The target was the large ribosomal subunit protein uL29 from Candidatus Doudnabacteria: MATEFYQSVELRTKTPEQLQRILSERQEKYRHLRFKVSSREVKNHRELRYMRREIARIQTTLNQKRAGAQPAADATK

The starting binder was a nanobody (VHH), numbered here sequentially along its chain: QVQLVESGGGLVQVGGSLRLSCVVSGSTSNINTMGWYRQAPGKRREMVADIDSKGNADYAGSVKGRFTISRDNAKKTSYLQMNNVKPEDTGVYYCRLVDFLIYWGQGTQVTVSS

The predicted pose of the binder on its target:
């Protein structure tokens, strides 16, 4: 069984609304883990870095989908 | 170590119903998304349904209105209620948990016969 983070291929299949929910959930988990690491409850420094990169991937995918919609919206408003 | 164990798969008649369960063991957070994917022979694994810790559910278009995902947080279990099953629902169904990492179960076979 593979253990992984969200990858772009899956993220591209999501709607902007789904991506926003995923982003919010991963950001909340990141803040929770960061708190545990800073309080020395756990030692997951590498995992913080990986999750930060995952969040960036989600944000990039969301921005790309919104950019594709925005040119049409700008033209019709 | 996080482990996911599916159950409830088997043979079901077209138009029938089947309920899949997935039990999560090991240390997990209270912020996670549980889901179900499926794979038919010769096809890619596809999303069927997922449900976040707030109860927001999403479904593949092909199962919307026929399948229902639910979860029991106390039992660390997700359920997939499959109603009005069709031959195209045949495949191996995989439980998925998105906690810190993404975890997968071993899969359970569902076969829809006419």
């Amino acid at each position: 069984m593979a253990t992984e983070f969200y990858q772009s291929v899956e993220l591209r299949t999501k709607t902007p609304e789904q991506l926003q929910r995923i982003l919010s959930e991963r950001q909340e988990k990141y803040r929770h883990l960061r708190f545990k690491v800073s309080s020395r409850e756990v030692k997951n420094h590498r995992e913080l870095r990986y999750m930060r990169r995952e969040i960036a991937r989600i944000q990039t995918t969301l921005n790309q989908k919104r950019a594709g919609a925005q040119p049409a919206a700008d033209a019709t408003k | 170590q996080v482990q996911l164990v599916e159950s409830g798969g088997g043979l079901v008649q077209v138009g029938g119903s089947l309920r899949l369960s997935c039990v999560v063991s090991g240390s997990t957070s209270n912020i996670n998304t549980m889901g179900w994917y499926r794979q038919a022979p010769g096809k890619r694994r596809e999303m069927v349904a997922d449900i976040d810790s707030k109860g927001n559910a999403d479904y593949a278009g092909s199962v919307k209105g026929r399948f229902t995902i639910s979860r029991d947080n106390a039992k660390k279990t997700s359920y997939l209620q499959m109603n009005n099953v069709k031959p195209e629902d045949t495949g191996v169904y995989y439980c998925r948990l998105v906690d810190f990492l993404i975890y997968w179960g071993q899969g359970t076979q569902v076969t829809v016969s006419s």

The site was mostly helical and rich in charge. The binder's CDR1 lay against target Glu25, Glu28 and Lys29, its CDR2 met Gln18 and Arg21, and its Tyr37 and Arg96 held Glu10. CDR3 ran along the target's N-terminal loop, from Thr3 to Tyr6, and also reached Arg26, Lys29, Leu33, Glu47 and Met51. Every structure and every change in binding below was predicted by computation, and none was checked by measurement.

### Mutant 1: D50E/D99S

This pair was predicted to bind more weakly than the starting design. In CDR3, Ser99 kept the backbone hydrogen bond to target Arg26 but gave up the salt bridge Asp99 had made with Lys29. In CDR2, the longer Glu50 formed a salt bridge with target Lys14, which Asp50 had only grazed, but also came near the like-charged Glu10. Either the lost bridge or the new repulsion could have been responsible, and CDR1 contacts shifted too.

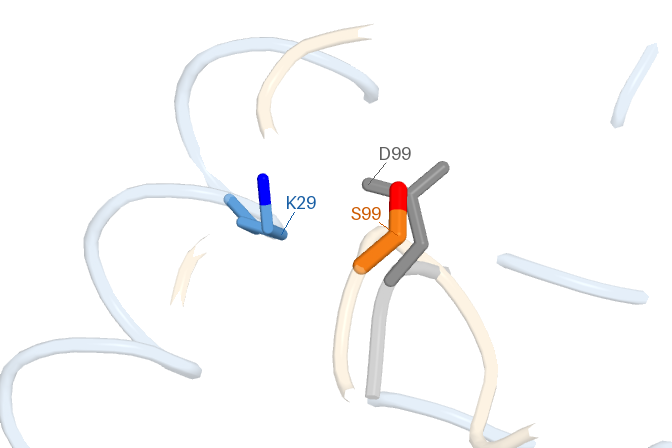
D99S beside target Lys29, with the old side chain in gray, the new one in orange and target residues in blue. The close-ups each come from a single predicted structure, whose polar contacts are dashed; the text goes by what most predictions agree on, which may be fewer bonds.

### Mutant 2: D58Y/F100Q

The predicted effect was strongly negative, and no reliable binding pose emerged. Asp58 in CDR2 had paired with target Arg21 and rested against Gln18, while Phe100 in CDR3 had nestled among Phe5, Leu33, Glu47 and Met51. Tyrosine cannot form that salt bridge, and glutamine is a polar partner for a largely oily patch, so both were plausible causes.

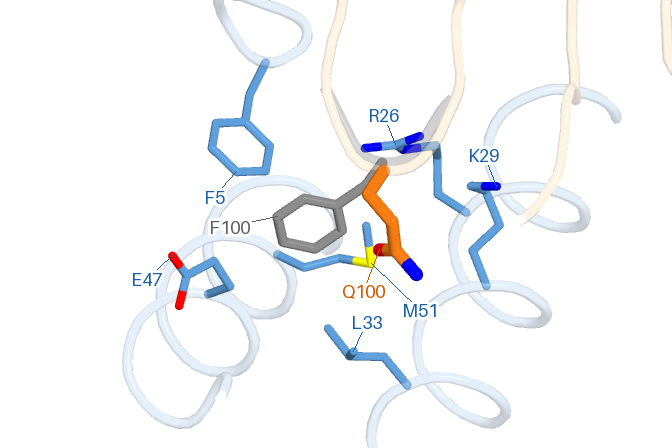
F100Q laid onto the earlier pose, with target Phe5, Leu33, Glu47 and Met51 nearby.

### Mutant 3: V98T

V98T underperformed badly in silico and could not be placed on the target with confidence. Val98 in CDR3 had packed against target Tyr6. Threonine has nearly the same shape but trades a methyl for a hydroxyl, which suggested that this spot needed a nonpolar surface.

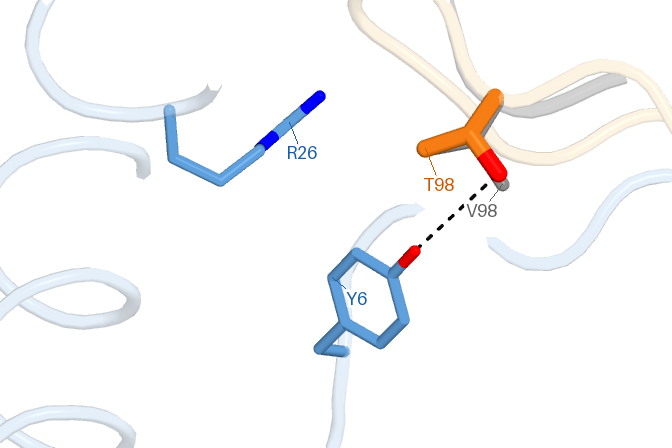
V98T with target Tyr6 and Arg26.

### Mutant 4: L101Q

L101Q was predicted to bind more tightly and became the running best. Leu101 in CDR3 had leaned on target Thr3 and Phe5, whereas Gln101 leaned on Glu4 and Phe5. Glutamine can pack with its methylene groups while offering an amide to water, which may have suited this partly polar loop. Elsewhere, binder Asp50 gained a salt bridge with target Lys14, and binder Ile102 lost its contact with Tyr6.

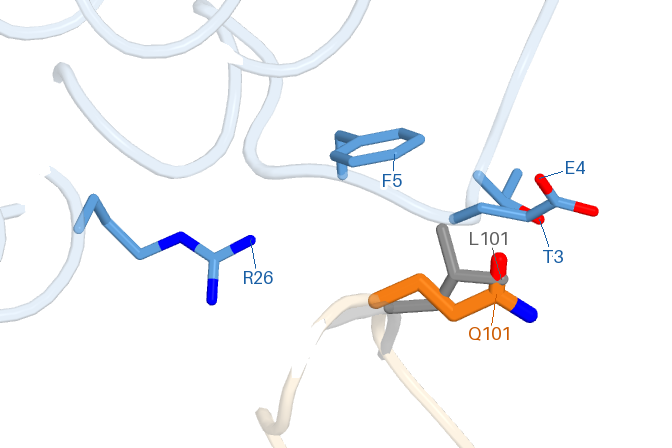
L101Q with target Thr3, Glu4, Phe5 and Arg26.

### Mutant 5: V98I

Against the new running best, V98I was predicted to bind much more weakly. It gave no trustworthy pose, although isoleucine is hydrophobic and branched like the valine that had sat against target Tyr6. Being nonpolar was apparently not enough, and one extra carbon may have been more than the space allowed.

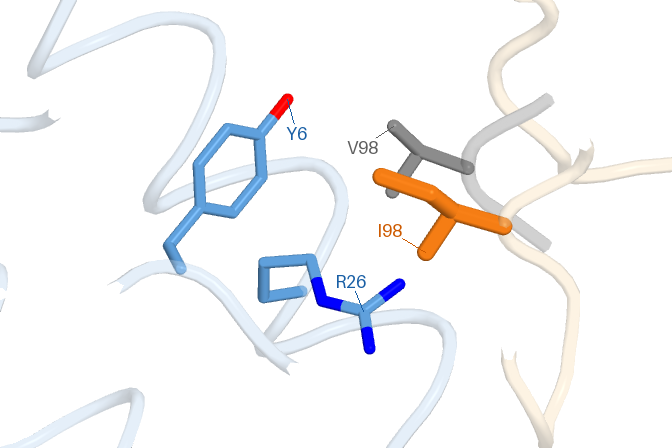
V98I with target Tyr6 and Arg26.

### Mutant 6: I31P/T33A

These CDR1 substitutions outperformed the running best in silico and were carried forward with L101Q. Pro31 preserved Ile31's packing on target Glu25, Glu28 and Lys29, along with the backbone hydrogen bond to Lys29. Ala33 gave up Thr33's hydrogen bond to Glu25 and scarcely reached it.

Around them, binder Ser29 and Asn30 gained backbone hydrogen bonds to target Lys29 and His32, respectively, and binder Asp52 settled against Glu25. Proline may have stiffened the loop in a useful shape, or alanine may have made room. Neither was tested alone.

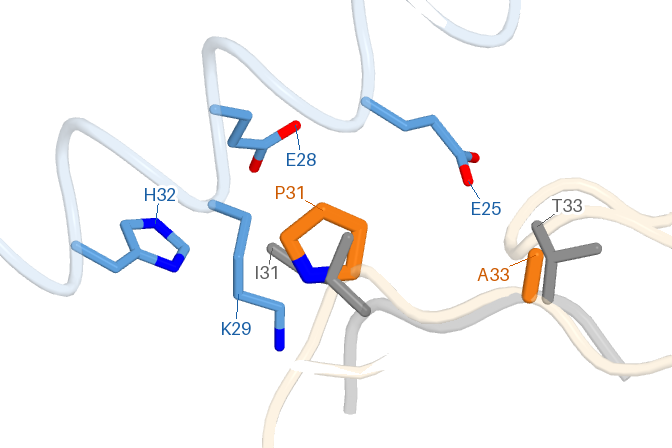
I31P/T33A with target Glu25, Glu28, Lys29 and His32.

### Mutant 7: S53T/D58M

This CDR2 pair had a large negative predicted effect, with no dependable pose. Ser53 had hydrogen bonded to target Glu25 through both backbone and side chain, and threonine's added methyl might have crowded that arrangement. Methionine could replace neither Asp58's salt bridge with target Arg21 nor its hydrogen bond to Gln18. As in mutant 2, the loss of Asp58 was a suspect but was not isolated.

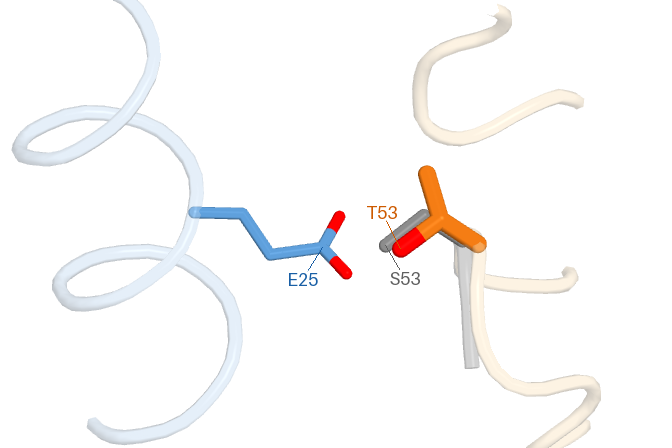
S53T laid onto the earlier pose, beside target Glu25.

### Mutant 8: F100Y/I102V

Both substitutions were conservative, yet the mutant was predicted to bind far more weakly, and its placement was uncertain. Tyrosine added a hydroxyl to the ring that had packed on target Leu33, Glu47 and Met51. Valine shortened Ile102, which had lain against target Glu4 and Phe5 while its backbone hydrogen bonded to that of Glu4. A poorly accommodated hydroxyl, thinner packing or both could explain the result.

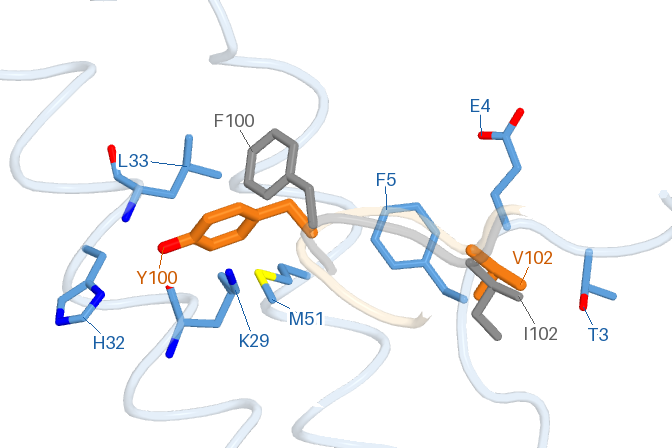
F100Y/I102V laid onto the earlier pose, with target Glu4, Phe5, Leu33 and Met51 among the residues drawn.

### Mutant 9: P31D/S53Y

P31D/S53Y underperformed by a wide margin in silico. Asp31 kept the backbone hydrogen bond to target Lys29 and added a salt bridge there, but it lost proline's packing and sat near the like-charged Glu28. Tyr53 made no lasting contact where serine had held Glu25. The backbone hydrogen bonds from binder Ser29 and Asn30 also disappeared, as did a salt bridge between binder Asp52 and target Arg21. The new charge pair seemingly could not repay those losses.

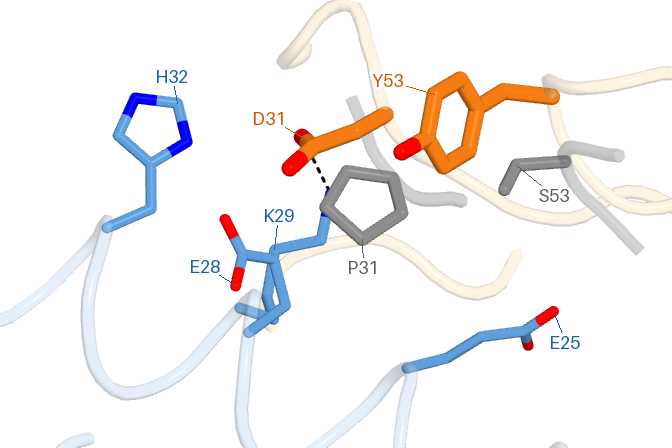
P31D/S53Y with target Glu25, Glu28, Lys29 and His32.

### Mutant 10: Q101L

Restoring the original leucine was predicted to weaken binding. Both residues packed on target Phe5, so the contacts did not explain the difference. The result did agree with mutant 4, showing the same preference for glutamine with a different CDR1.

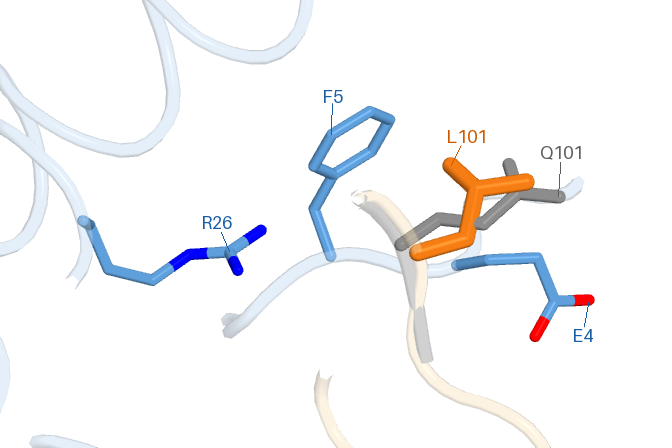
Q101L with target Glu4, Phe5 and Arg26.

### Mutant 11: N30S/P31I

The predicted effect was sharply negative, and the complex could not be modelled with confidence. Asn30 had made a backbone hydrogen bond to target His32, and Pro31 had covered Glu25, Glu28 and Lys29. Isoleucine had made those same contacts in the starting design, so it could fit there. Proline's hold on the loop may have mattered more in this background, though the change at position 30 clouded the comparison.

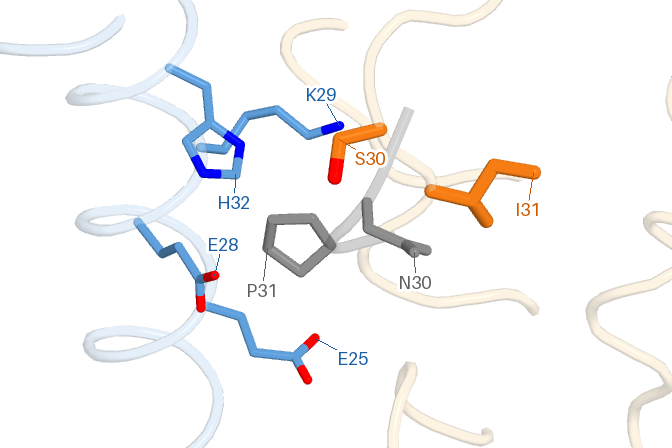
N30S/P31I laid onto the earlier pose, with target Glu25, Glu28, Lys29 and His32.

### Mutant 12: N30G/V98S

This mutant was predicted to bind much more weakly. Gly30 lost the backbone hydrogen bond to target His32, and nearby, binder Ser29 lost a hydrogen bond to Lys29 while Pro31 slipped off Glu25. Ser98 still touched target Tyr6 and even hydrogen bonded to it, but lacked the packing on Arg26 that valine now had. A looser CDR1 and a smaller, polar residue at 98 may both have contributed.

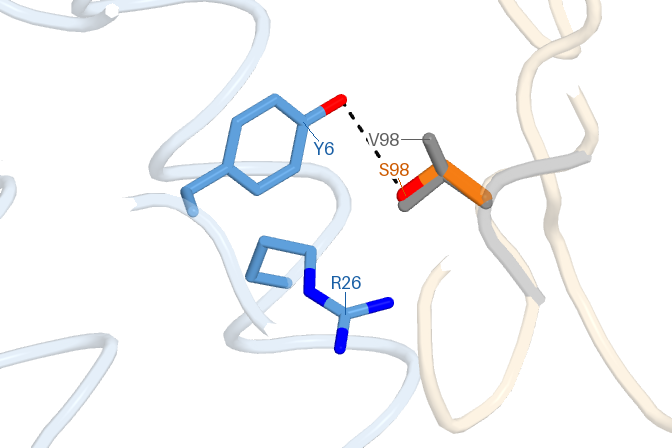
V98S with target Tyr6 and Arg26.

### Mutant 13: V98T

Tried again on the current running best, V98T still fell far short in silico. This time there was a pose, and Thr98 packed on target Tyr6 and Arg26 just as valine had. The losses were in CDR2, where Asp50, Asp52 and Asp58 let go of a salt bridge with target Lys14, a salt bridge with Arg21 and a hydrogen bond to Gln18, respectively. A small mismatch at 98 may have shifted how the whole binder sat.

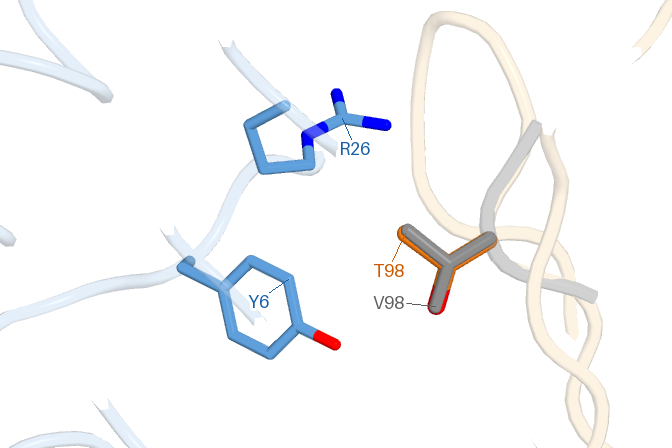
V98T with target Tyr6 and Arg26.

### Mutant 14: P31N/V98T

Predicted binding was far weaker, with no convincing pose. Asparagine put a polar, less constrained residue where proline had packed against the target helix, and threonine again replaced the valine beside target Tyr6 and Arg26. Since V98T alone had already fared so poorly, this said little about Asn31 except that it offered no rescue.

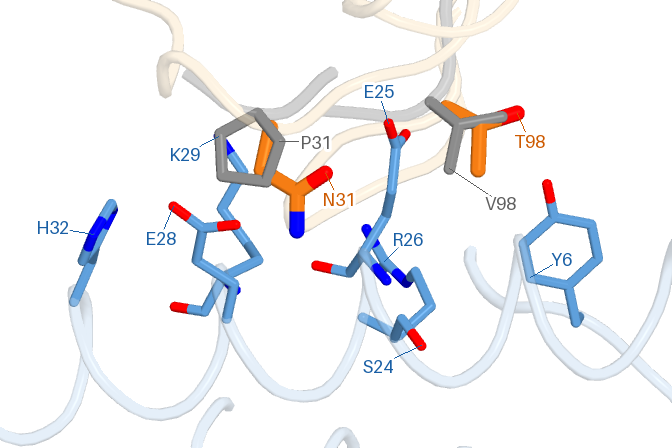
P31N/V98T laid onto the earlier pose, with target Tyr6, Glu25, Arg26, Glu28 and Lys29 among the residues drawn.

### Mutant 15: N30S/F100L

N30S/F100L was predicted to bind more tightly and became the running best. Ser30 lost the backbone hydrogen bond to target His32, only brushing it and Lys29. Leu100 kept the backbone hydrogen bond to target Arg26 and the packing on Leu33 and Glu47, but no longer reached Met51.

With no new contacts, the gain had no clear explanation, and neither substitution could be credited alone. Position 100 evidently did not need an aromatic ring. Ser30's tolerance here also made P31I the likelier problem in mutant 11.

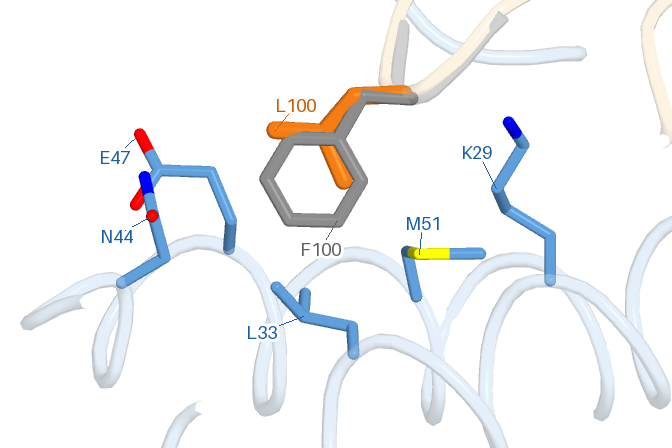
F100L with target Lys29, Leu33, Asn44, Glu47 and Met51.

### Mutant 16: I102N

I102N had a strongly negative predicted effect and left no credible pose. Asparagine could in principle keep the backbone hydrogen bond to target Glu4, but it was a poor substitute for isoleucine's hydrocarbon surface against Glu4 and Phe5. That packing probably helped hold CDR3 along the target's N-terminal loop.

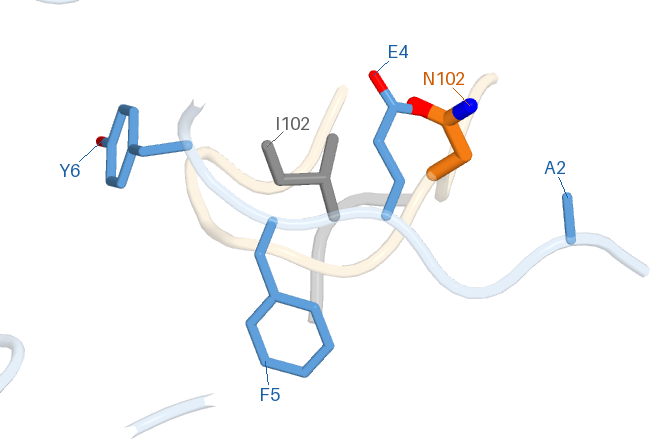
I102N laid onto the earlier pose, with target Ala2, Glu4, Phe5 and Tyr6.

### The final design

The best design overall was mutant 15, carrying N30S/I31P/T33A/F100L/L101Q. It had a confidently modelled interface and was predicted to bind far more tightly than the start.

Its sequence was: QVQLVESGGGLVQVGGSLRLSCVVSGSTSSPNAMGWYRQAPGKRREMVADIDSKGNADYAGSVKGRFTISRDNAKKTSYLQMNNVKPEDTGVYYCRLVDLQIYWGQGTQVTVSS

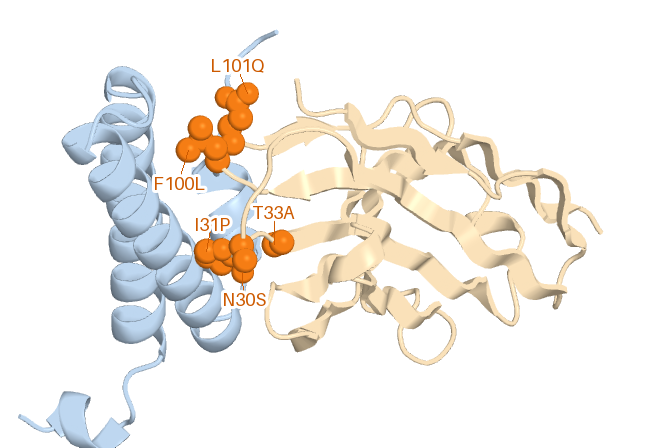
The whole final complex, with the target in pale blue, the binder in pale orange and side chains that differ from the start as orange spheres.

### What this target wants from a binder

The predictions favored closely fitted nonpolar side chains in CDR3. The firmest evidence was for Val98 against target Tyr6 and Arg26, where both a polar and a larger replacement fared poorly alone. Ile102 suited target Glu4 and Phe5, and leucine or phenylalanine at 100 suited the patch around Leu33. Position 101 was the exception, with glutamine preferred over leucine. In CDR1, the favored combination was Pro31 against the target helix with a small Ala33.

Around this packing, the favored designs matched the target's charges: binder Asp50 with Lys14, Asp52 and Asp58 with Arg21, Asp99 with Lys29, and Arg96 with Glu10. Binder Tyr37, Ser53 and Ser29 added hydrogen bonds to target Glu10, Glu25 and Lys29, respectively. Support for these came from modelled contacts and double mutants, so their individual worth was less certain.

The predictions argued against changing Val98 or making position 102 polar. More tentatively, they disfavored polar groups at 100, larger residues at 53, losing the aspartate at 58 or 99, and placing an acid where it reaches a target lysine only by approaching a glutamate.